User: A binder for this GIY-YIG catalytic domain protein from Bacillota faces a surface that mixes aromatic rings with charged side chains. How can it cover the rings while accommodating the charges?

Target: MCKVYALLCKDGSIYTGWTKDVQKRLKQHNDGKGAKYTKSHGPCTLLCTWECLSPSHALKLEYQIKKLSHEQKLILIENTKIKKSPSHF

Starting minibinder: QKKLKPISRKAKNYISYMLAVALGDDEDFDKSIMDFLDEVEENGEDYYGGFEYMSDDEFRRFLARILKEFGKKIKDKELLKLMRSFLQ

Predicted complex (target, then binder):
Amino acid sequence: MCKVYALLCKDGSIYTGWTKDVQKRLKQHNDGKGAKYTKSHGPCTLLCTWECLSPSHALKLEYQIKKLSHEQKLILIENTKIKKSPSHF
Amino acid sequence: QKKLKPISRKAKNYISYMLAVALGDDEDFDKSIMDFLDEVEENGEDYYGGFEYMSDDEFRRFLARILKEFGKKIKDKELLKLMRSFLQ
């Protein structure tokens, strides 16, 4: 199962990536062994994940998210959280 | 030895996207991506992220594999030319 994910980095920037194992990938970021970007901008916290049916779908989604402005990324992420937790009160 | 030109993060990201567009309906392409990533992990590389952060050597290995296995399926001639430019 492939997932696209978004991290909030120490400098307020948003890192987008994809992986087949989110828990393993998050641990690597937290241990300072993540991508070069997160090593220089860490620590990072997980904001959101998107499930993808295939690696090619993940690549397409990742690219589209990376093109969004910072504000557009935040809006997308907030909308994704609402859909995943429709009645969490 | 022949000096290969560097591959920018933008180029790695763009090529990965264009390959997904060109081959995204092909289950063999998806399997080849996953097999490649498993091989990178087995070689002691801790890579679990976007292709744009791969080393140039790892990304070149990816390009060579995709051209060998799927080159005839890629109709985008400019994409093929770009991919080959990093392997020559």

Model: Each round mutates the template, the best binder so far. All structures and outcomes are computed, and none is supported by experiment.

User: What about Asn13Val, Ser16Leu and Val21Ala in helix 1, with Glu41Ala in helix 2?

Model: Binder Asn13 rests on target Tyr63, Ser16 and Val21 graze target Leu59 and Lys60, and Glu41 pairs with target Lys24. The variant is inferior by the score. Val13 keeps its contact, but Ala41 loses the salt bridge, a plausible cost.

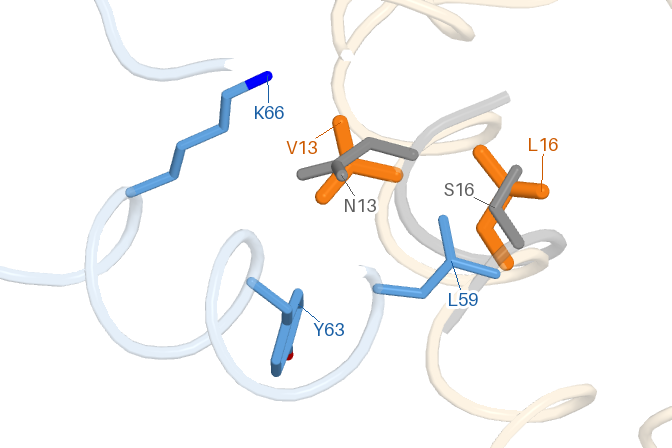
Asn13Val and Ser16Leu are shown with old side chains gray, new ones orange, and target Leu59, Tyr63 and Lys66 blue. Throughout, dashed lines are the polar contacts of just the one model drawn; the text counts only contacts that most of the models share.

User: And Asn13Val, Tyr17Ile and Gly49Trp?

Model: Tyr17 in helix 1 covers target Lys60 and Tyr63 and hydrogen-bonds to Gln64; loop residue Gly49 brushes target Tyr15 and Trp18. By the score, this is far inferior. No reliable pose emerges, perhaps from losing the ring or crowding the loop.

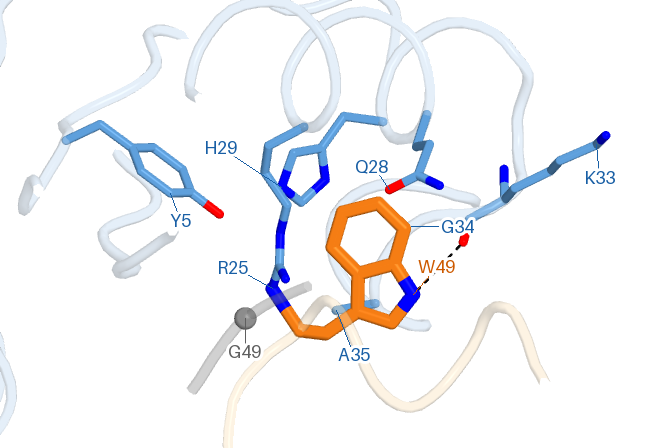
Gly49Trp appears near target Tyr5, Arg25 and His29.

User: Ile33Val alone?

Model: Ile33 in helix 2 contacts target Trp18 and Pro55. The score is essentially unchanged, and the template stays. Valine keeps only Trp18, suggesting that a shorter hydrophobic group suffices.

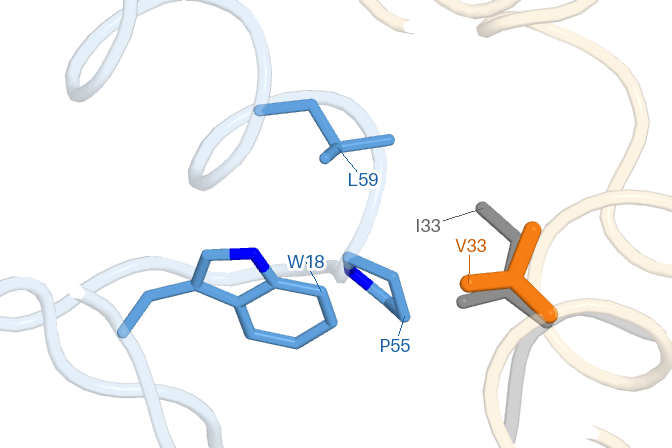
Ile33Val is drawn with target Trp18, Pro55 and Leu59.

User: What does Tyr17Gln do?

Model: It replaces the ring lying on target Lys60 and Tyr63, and proves inferior by the score. Glutamine retains Tyr63 but loses Lys60 and the Gln64 hydrogen bond, so tyrosine's broad face probably matters.

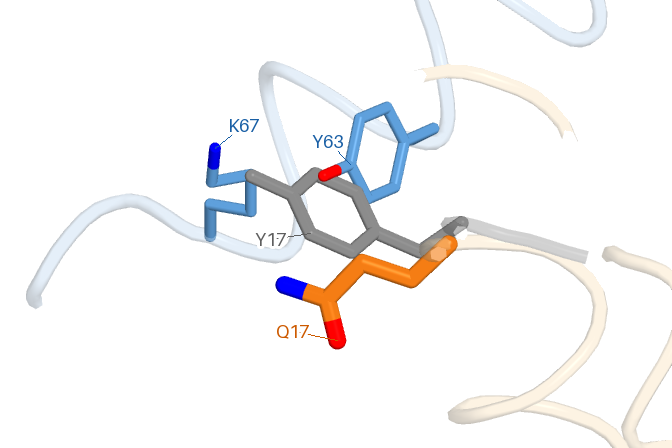
Tyr17Gln appears beside target Tyr63 and Lys67, with the old binder laid onto the new pose.

User: Val21Ile, Phe29His, Asp30Trp and Gly49Pro?

Model: Asp30 in helix 2 touches target Pro55 and hydrogen-bonds to Ser56; the others make glancing contacts. The score rates this far inferior. The binder cannot be placed confidently. Tryptophan may disrupt those hydrogen bonds, and proline may distort the loop.

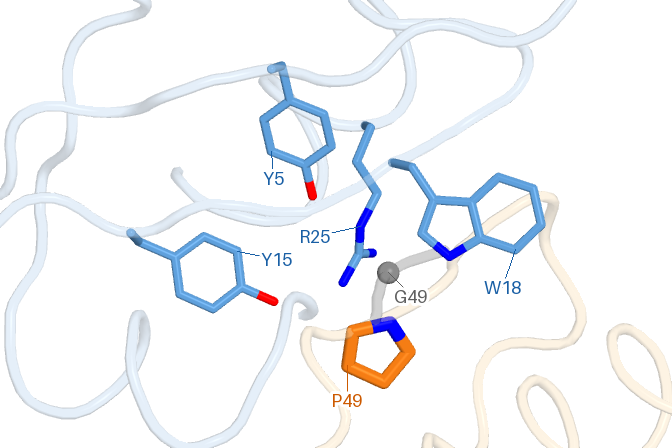
Gly49Pro is shown among target Tyr5, Tyr15, Trp18 and Arg25.

User: How about Arg9Glu, Asn13Leu and Leu37Phe?

Model: In helix 1, Arg9 has no steady partner and Asn13 meets target Tyr63; Leu37 in helix 2 meets target Trp18. This is superior by the score and becomes the template. Leu13 reaches both target Tyr63 and Lys66, Phe37 keeps Trp18, and Glu9 stays free. Wider nonpolar packing may help, though no mutation is isolated.

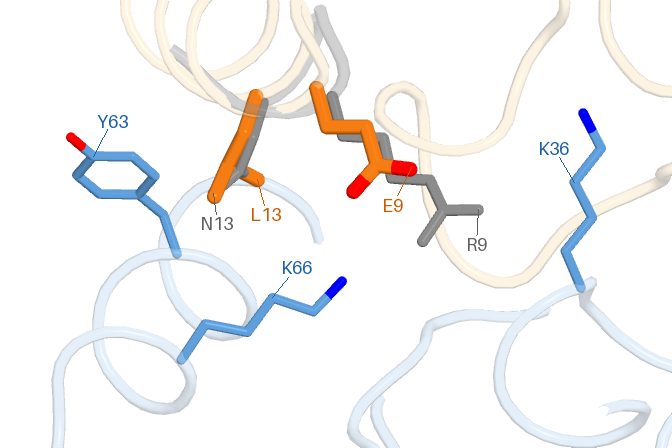
Asn13Leu and Arg9Glu appear with target Lys36, Tyr63 and Lys66.

User: Asp30Asn, Met34Phe and Glu52Arg?

Model: Asp30 bonds to target Ser56, Met34 in helix 2 contacts target Cys2, Trp18, Lys20 and Pro55, and loop residue Glu52 pairs with target Lys66. The result is inferior by the score. Asn30 keeps only the backbone hydrogen bond, and Phe34 trades Trp18 for Met1. Arg52 pairs with target Glu62 but may repel Lys66.

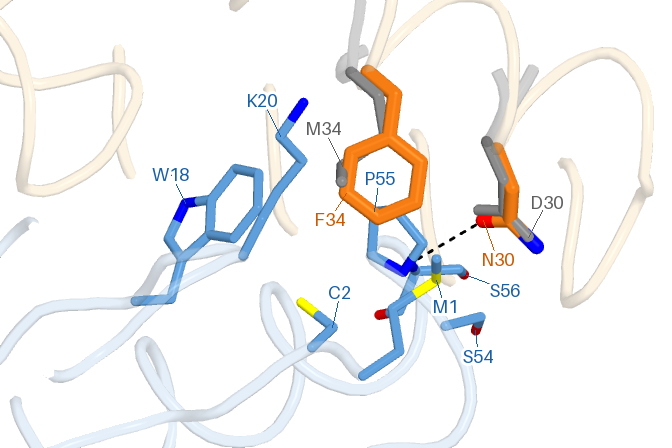
Met34Phe and Asp30Asn are drawn near target Cys2, Trp18, Pro55 and Ser56.

User: What follows from Ala20Leu, Val21Thr and Tyr53Asp?

Model: Ala20 in helix 1 nestles against target Ser56, Leu59 and Lys60, which Val21 skims; loop residue Tyr53 meets target Tyr15 and Tyr37. By the score, the variant is far inferior. Leu20 keeps its neighbors, but binder Tyr17 loses Lys60, possibly through crowding. Asp53 bonds to target Tyr15 and Arg25, which may not repay the lost aromatic packing.

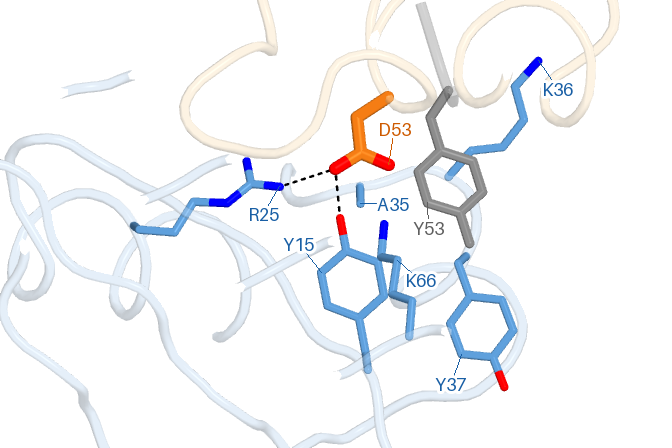
Tyr53Asp appears with target Tyr15, Arg25 and Tyr37.

User: Tyr14Lys, Ser16Leu, Gly24Met and Glu52Thr?

Model: The first three, in helix 1 and the following loop, lightly touch target Tyr63, Leu59 and Ser56; Glu52 pairs with target Lys66. This set is far inferior by the score. Leu16 settles onto Leu59, but Thr52 gives up the salt bridge, perhaps explaining part of the drop.

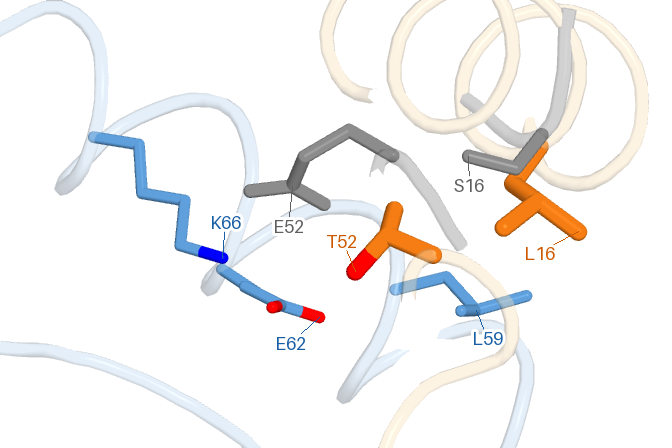
Glu52Thr and Ser16Leu are shown with target Leu59, Glu62 and Lys66.

User: And Asp30Ser, Asp38Ile and Tyr47Gln?

Model: Asp30 bonds to target Ser56, Asp38 in helix 2 to target Lys20, and the loop backbone at Tyr47 to target Arg25. The score marks this inferior. Gln47 preserves its bond, so the likelier costs are Ser30 losing its hydrogen bonds and Ile38 replacing a salt bridge with packing.

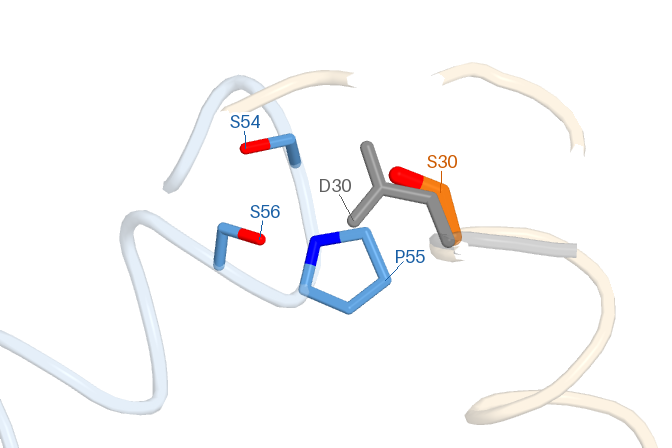
Asp30Ser is drawn beside target Ser54, Pro55 and Ser56.

User: Ala20Glu, Gly49Ala and Glu52Gln?

Model: Ala20 faces the target helix around Leu59, Gly49 skims the strands around Trp18, and Glu52 pairs with target Lys66. The combination is far inferior by the score. Its pose is uncertain; enlarging two closely surrounded residues may prevent a fit.

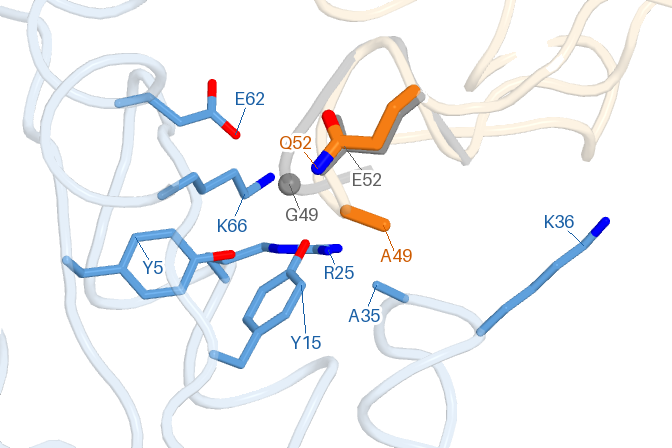
Gly49Ala and Glu52Gln are laid onto the earlier pose near target Tyr15, Arg25 and Lys66.

User: What about Asp30Asn, Met34Phe, Phe37Ala and Glu58Val?

Model: Asp30 holds target Ser56, Met34 and Phe37 share target Trp18, and Glu58 in helix 3 has no steady partner. Superior by the score, this becomes the template. Asn30 keeps the Ser56 hydrogen bonds, and Phe34 keeps methionine's partners. Ala37 nearly leaves Trp18, while binder Phe51 shifts onto it from target Leu59. Asn30 and Phe34 fare worse alongside Phe37 and Arg52, so making room at 37 or retaining Glu52 may matter.

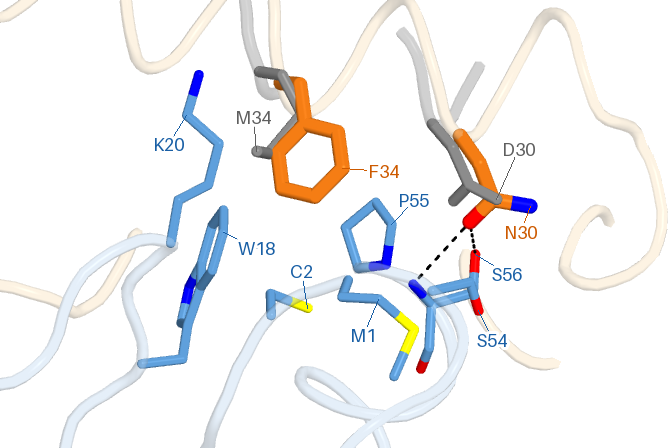
Met34Phe and Asp30Asn appear near target Trp18, Lys20, Pro55 and Ser56.

User: Leu13Phe, Ser16Asp, Ala20Tyr and Tyr48Glu?

Model: The first three face the target helix from Ser56 to Lys66. Loop residue Tyr48 lies on target Ala35 and Lys36, its backbone bonding to Tyr15. The score finds this far inferior. No dependable pose results, with bulk at 20 one possible cause.

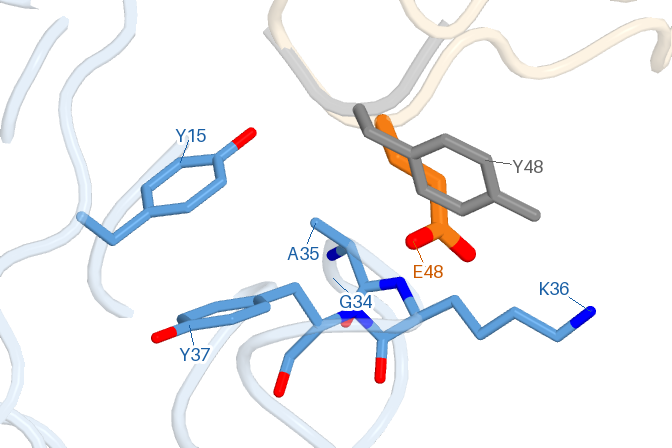
Tyr48Glu is laid onto the earlier pose beside target Tyr15, Ala35 and Lys36.

User: Lys3Asn, Phe34Glu, Glu52Gln and Phe86Tyr?

Model: Lys3 and Phe86, near the binder's ends, lack steady contacts. Phe34 covers target Cys2, Trp18, Lys20 and Pro55, and Glu52 pairs with target Lys66. This round is inferior by the score. Glu34 keeps only Pro55, and Gln52 touches Lys66 without a salt bridge; either loss could be responsible.

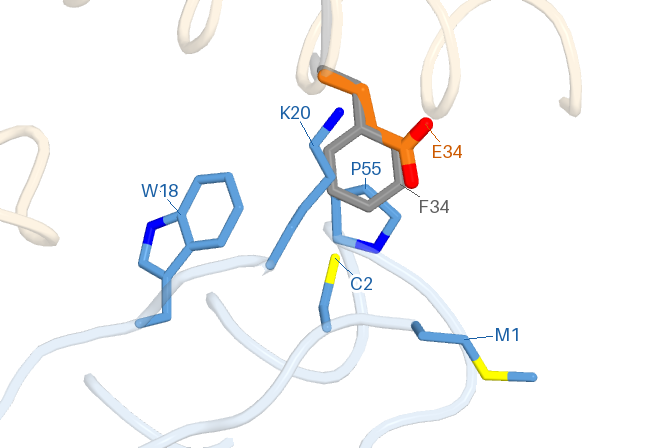
Phe34Glu is shown with target Cys2, Trp18, Lys20 and Pro55.

User: How do Tyr14Phe, Ala20Thr, Ile33Tyr and Gly49Val fare?

Model: Tyr14 grazes target Tyr63, Ala20 abuts target Leu59, and Ile33 touches target Trp18, with which Gly49 now shares a backbone hydrogen bond. By the score, they are far inferior. Placement is unreliable, possibly because branched side chains crowd positions 20 and 49.

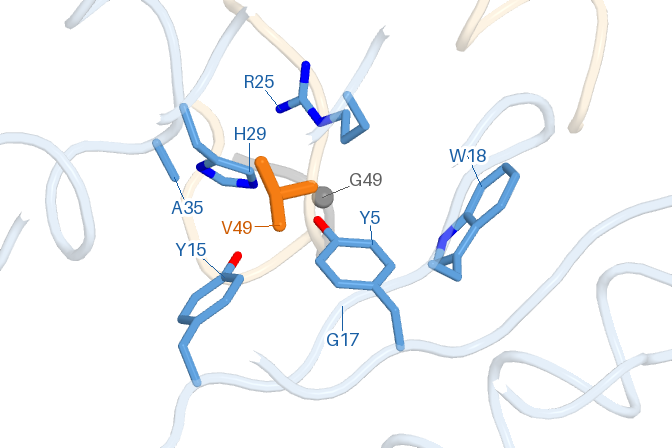
Gly49Val appears among target Tyr15, Gly17, Trp18 and Arg25.

User: Ala37Val by itself?

Model: Ala37 scarcely reaches target Trp18. The variant is about level by the score, so alanine stays. Valine restores packing on Trp18, which apparently adds little here.

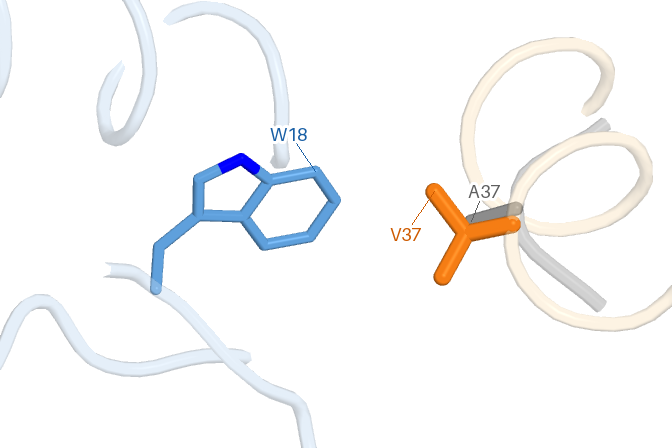
Ala37Val is drawn beside target Trp18.

User: Ser16Ile, Ala20Arg, Phe29Tyr and Phe34Trp?

Model: Ser16 and Phe29 brush target Leu59 and Ser56, Ala20 sits against both, and Phe34 covers the target's Trp18 patch. This design is far inferior by the score. There is no trustworthy pose, though arginine or tryptophan may simply be too large.

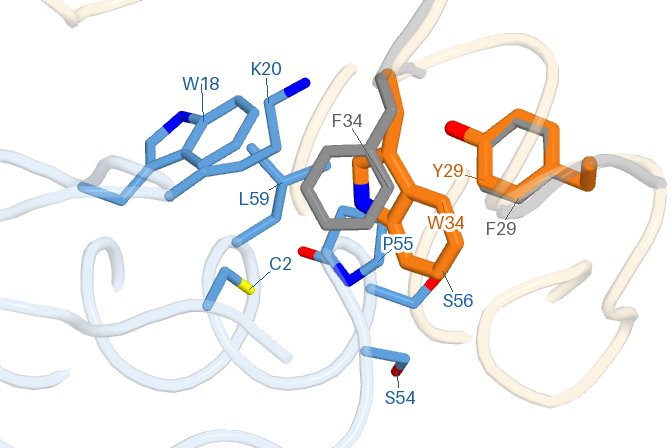
Phe34Trp and Phe29Tyr are laid onto the earlier pose near target Trp18, Pro55 and Ser56.

User: And Gly50Ser?

Model: Loop residue Gly50 only skims target Tyr15 and Glu62. The mutation is superior by the score and enters the template. Ser50 hydrogen-bonds to target Glu62 and Lys66, probably anchoring the loop, while binder Leu13 and Tyr14 gain packing on target Glu62 and Tyr63.

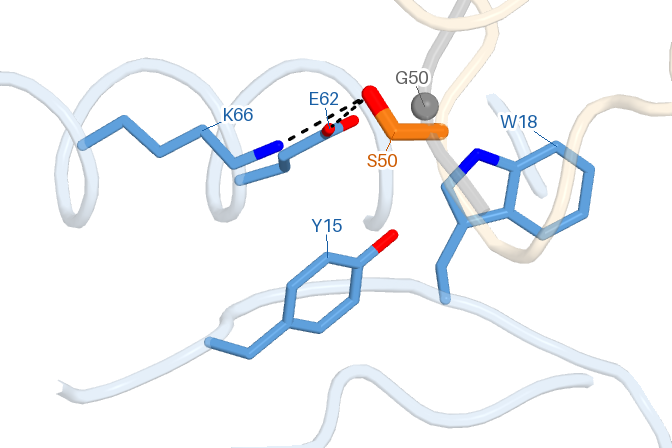
Gly50Ser appears with target Tyr15, Trp18, Glu62 and Lys66.

User: Which design is best overall?

Model: That template, which is far superior to the start by the score and has a confident predicted interface. It carries Arg9Glu, Asn13Leu, Asp30Asn, Met34Phe, Leu37Ala, Gly50Ser and Glu58Val.

Final sequence: QKKLKPISEKAKLYISYMLAVALGDDEDFNKSIFDFADEVEENGEDYYGSFEYMSDDVFRRFLARILKEFGKKIKDKELLKLMRSFLQ

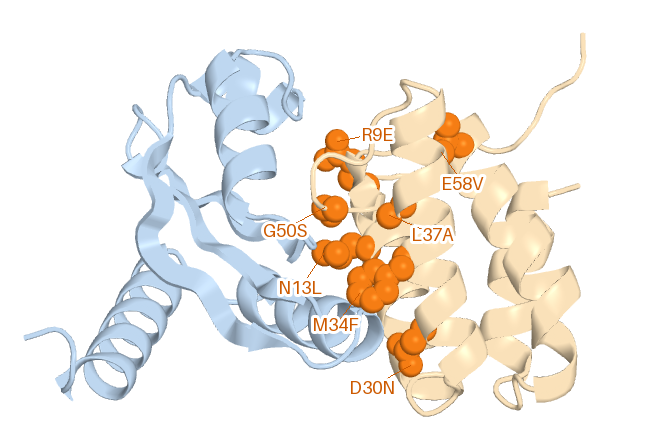
The final complex shows the target pale blue, the binder pale orange, and side chains that differ from the start as orange spheres.

User: What does this target want from a binder?

Model: In helix 1, the predictions favor nonpolar Leu13 and aromatic Tyr17 against target Tyr63, with small Ala20 beside target Leu59. In helix 2, they favor a hydrogen-bonding asparagine or aspartate at 30 for target Ser56, hydrophobic residues at 33 and 34 over target Trp18 and Pro55, and acids at 38 and 41 for target Lys20 and Lys24. In the loop, they favor Gly49 against the target strand, serine at 50 and an acid at 52 for target Lys66, and aromatic Tyr53 on target Tyr15.

They disfavor trading Tyr17's ring for glutamine, enlarging Ala20 or Gly49, placing an acid at 34, and removing salt bridges. Only the first of those warnings rests on an isolated mutation; the others are inferred from combinations.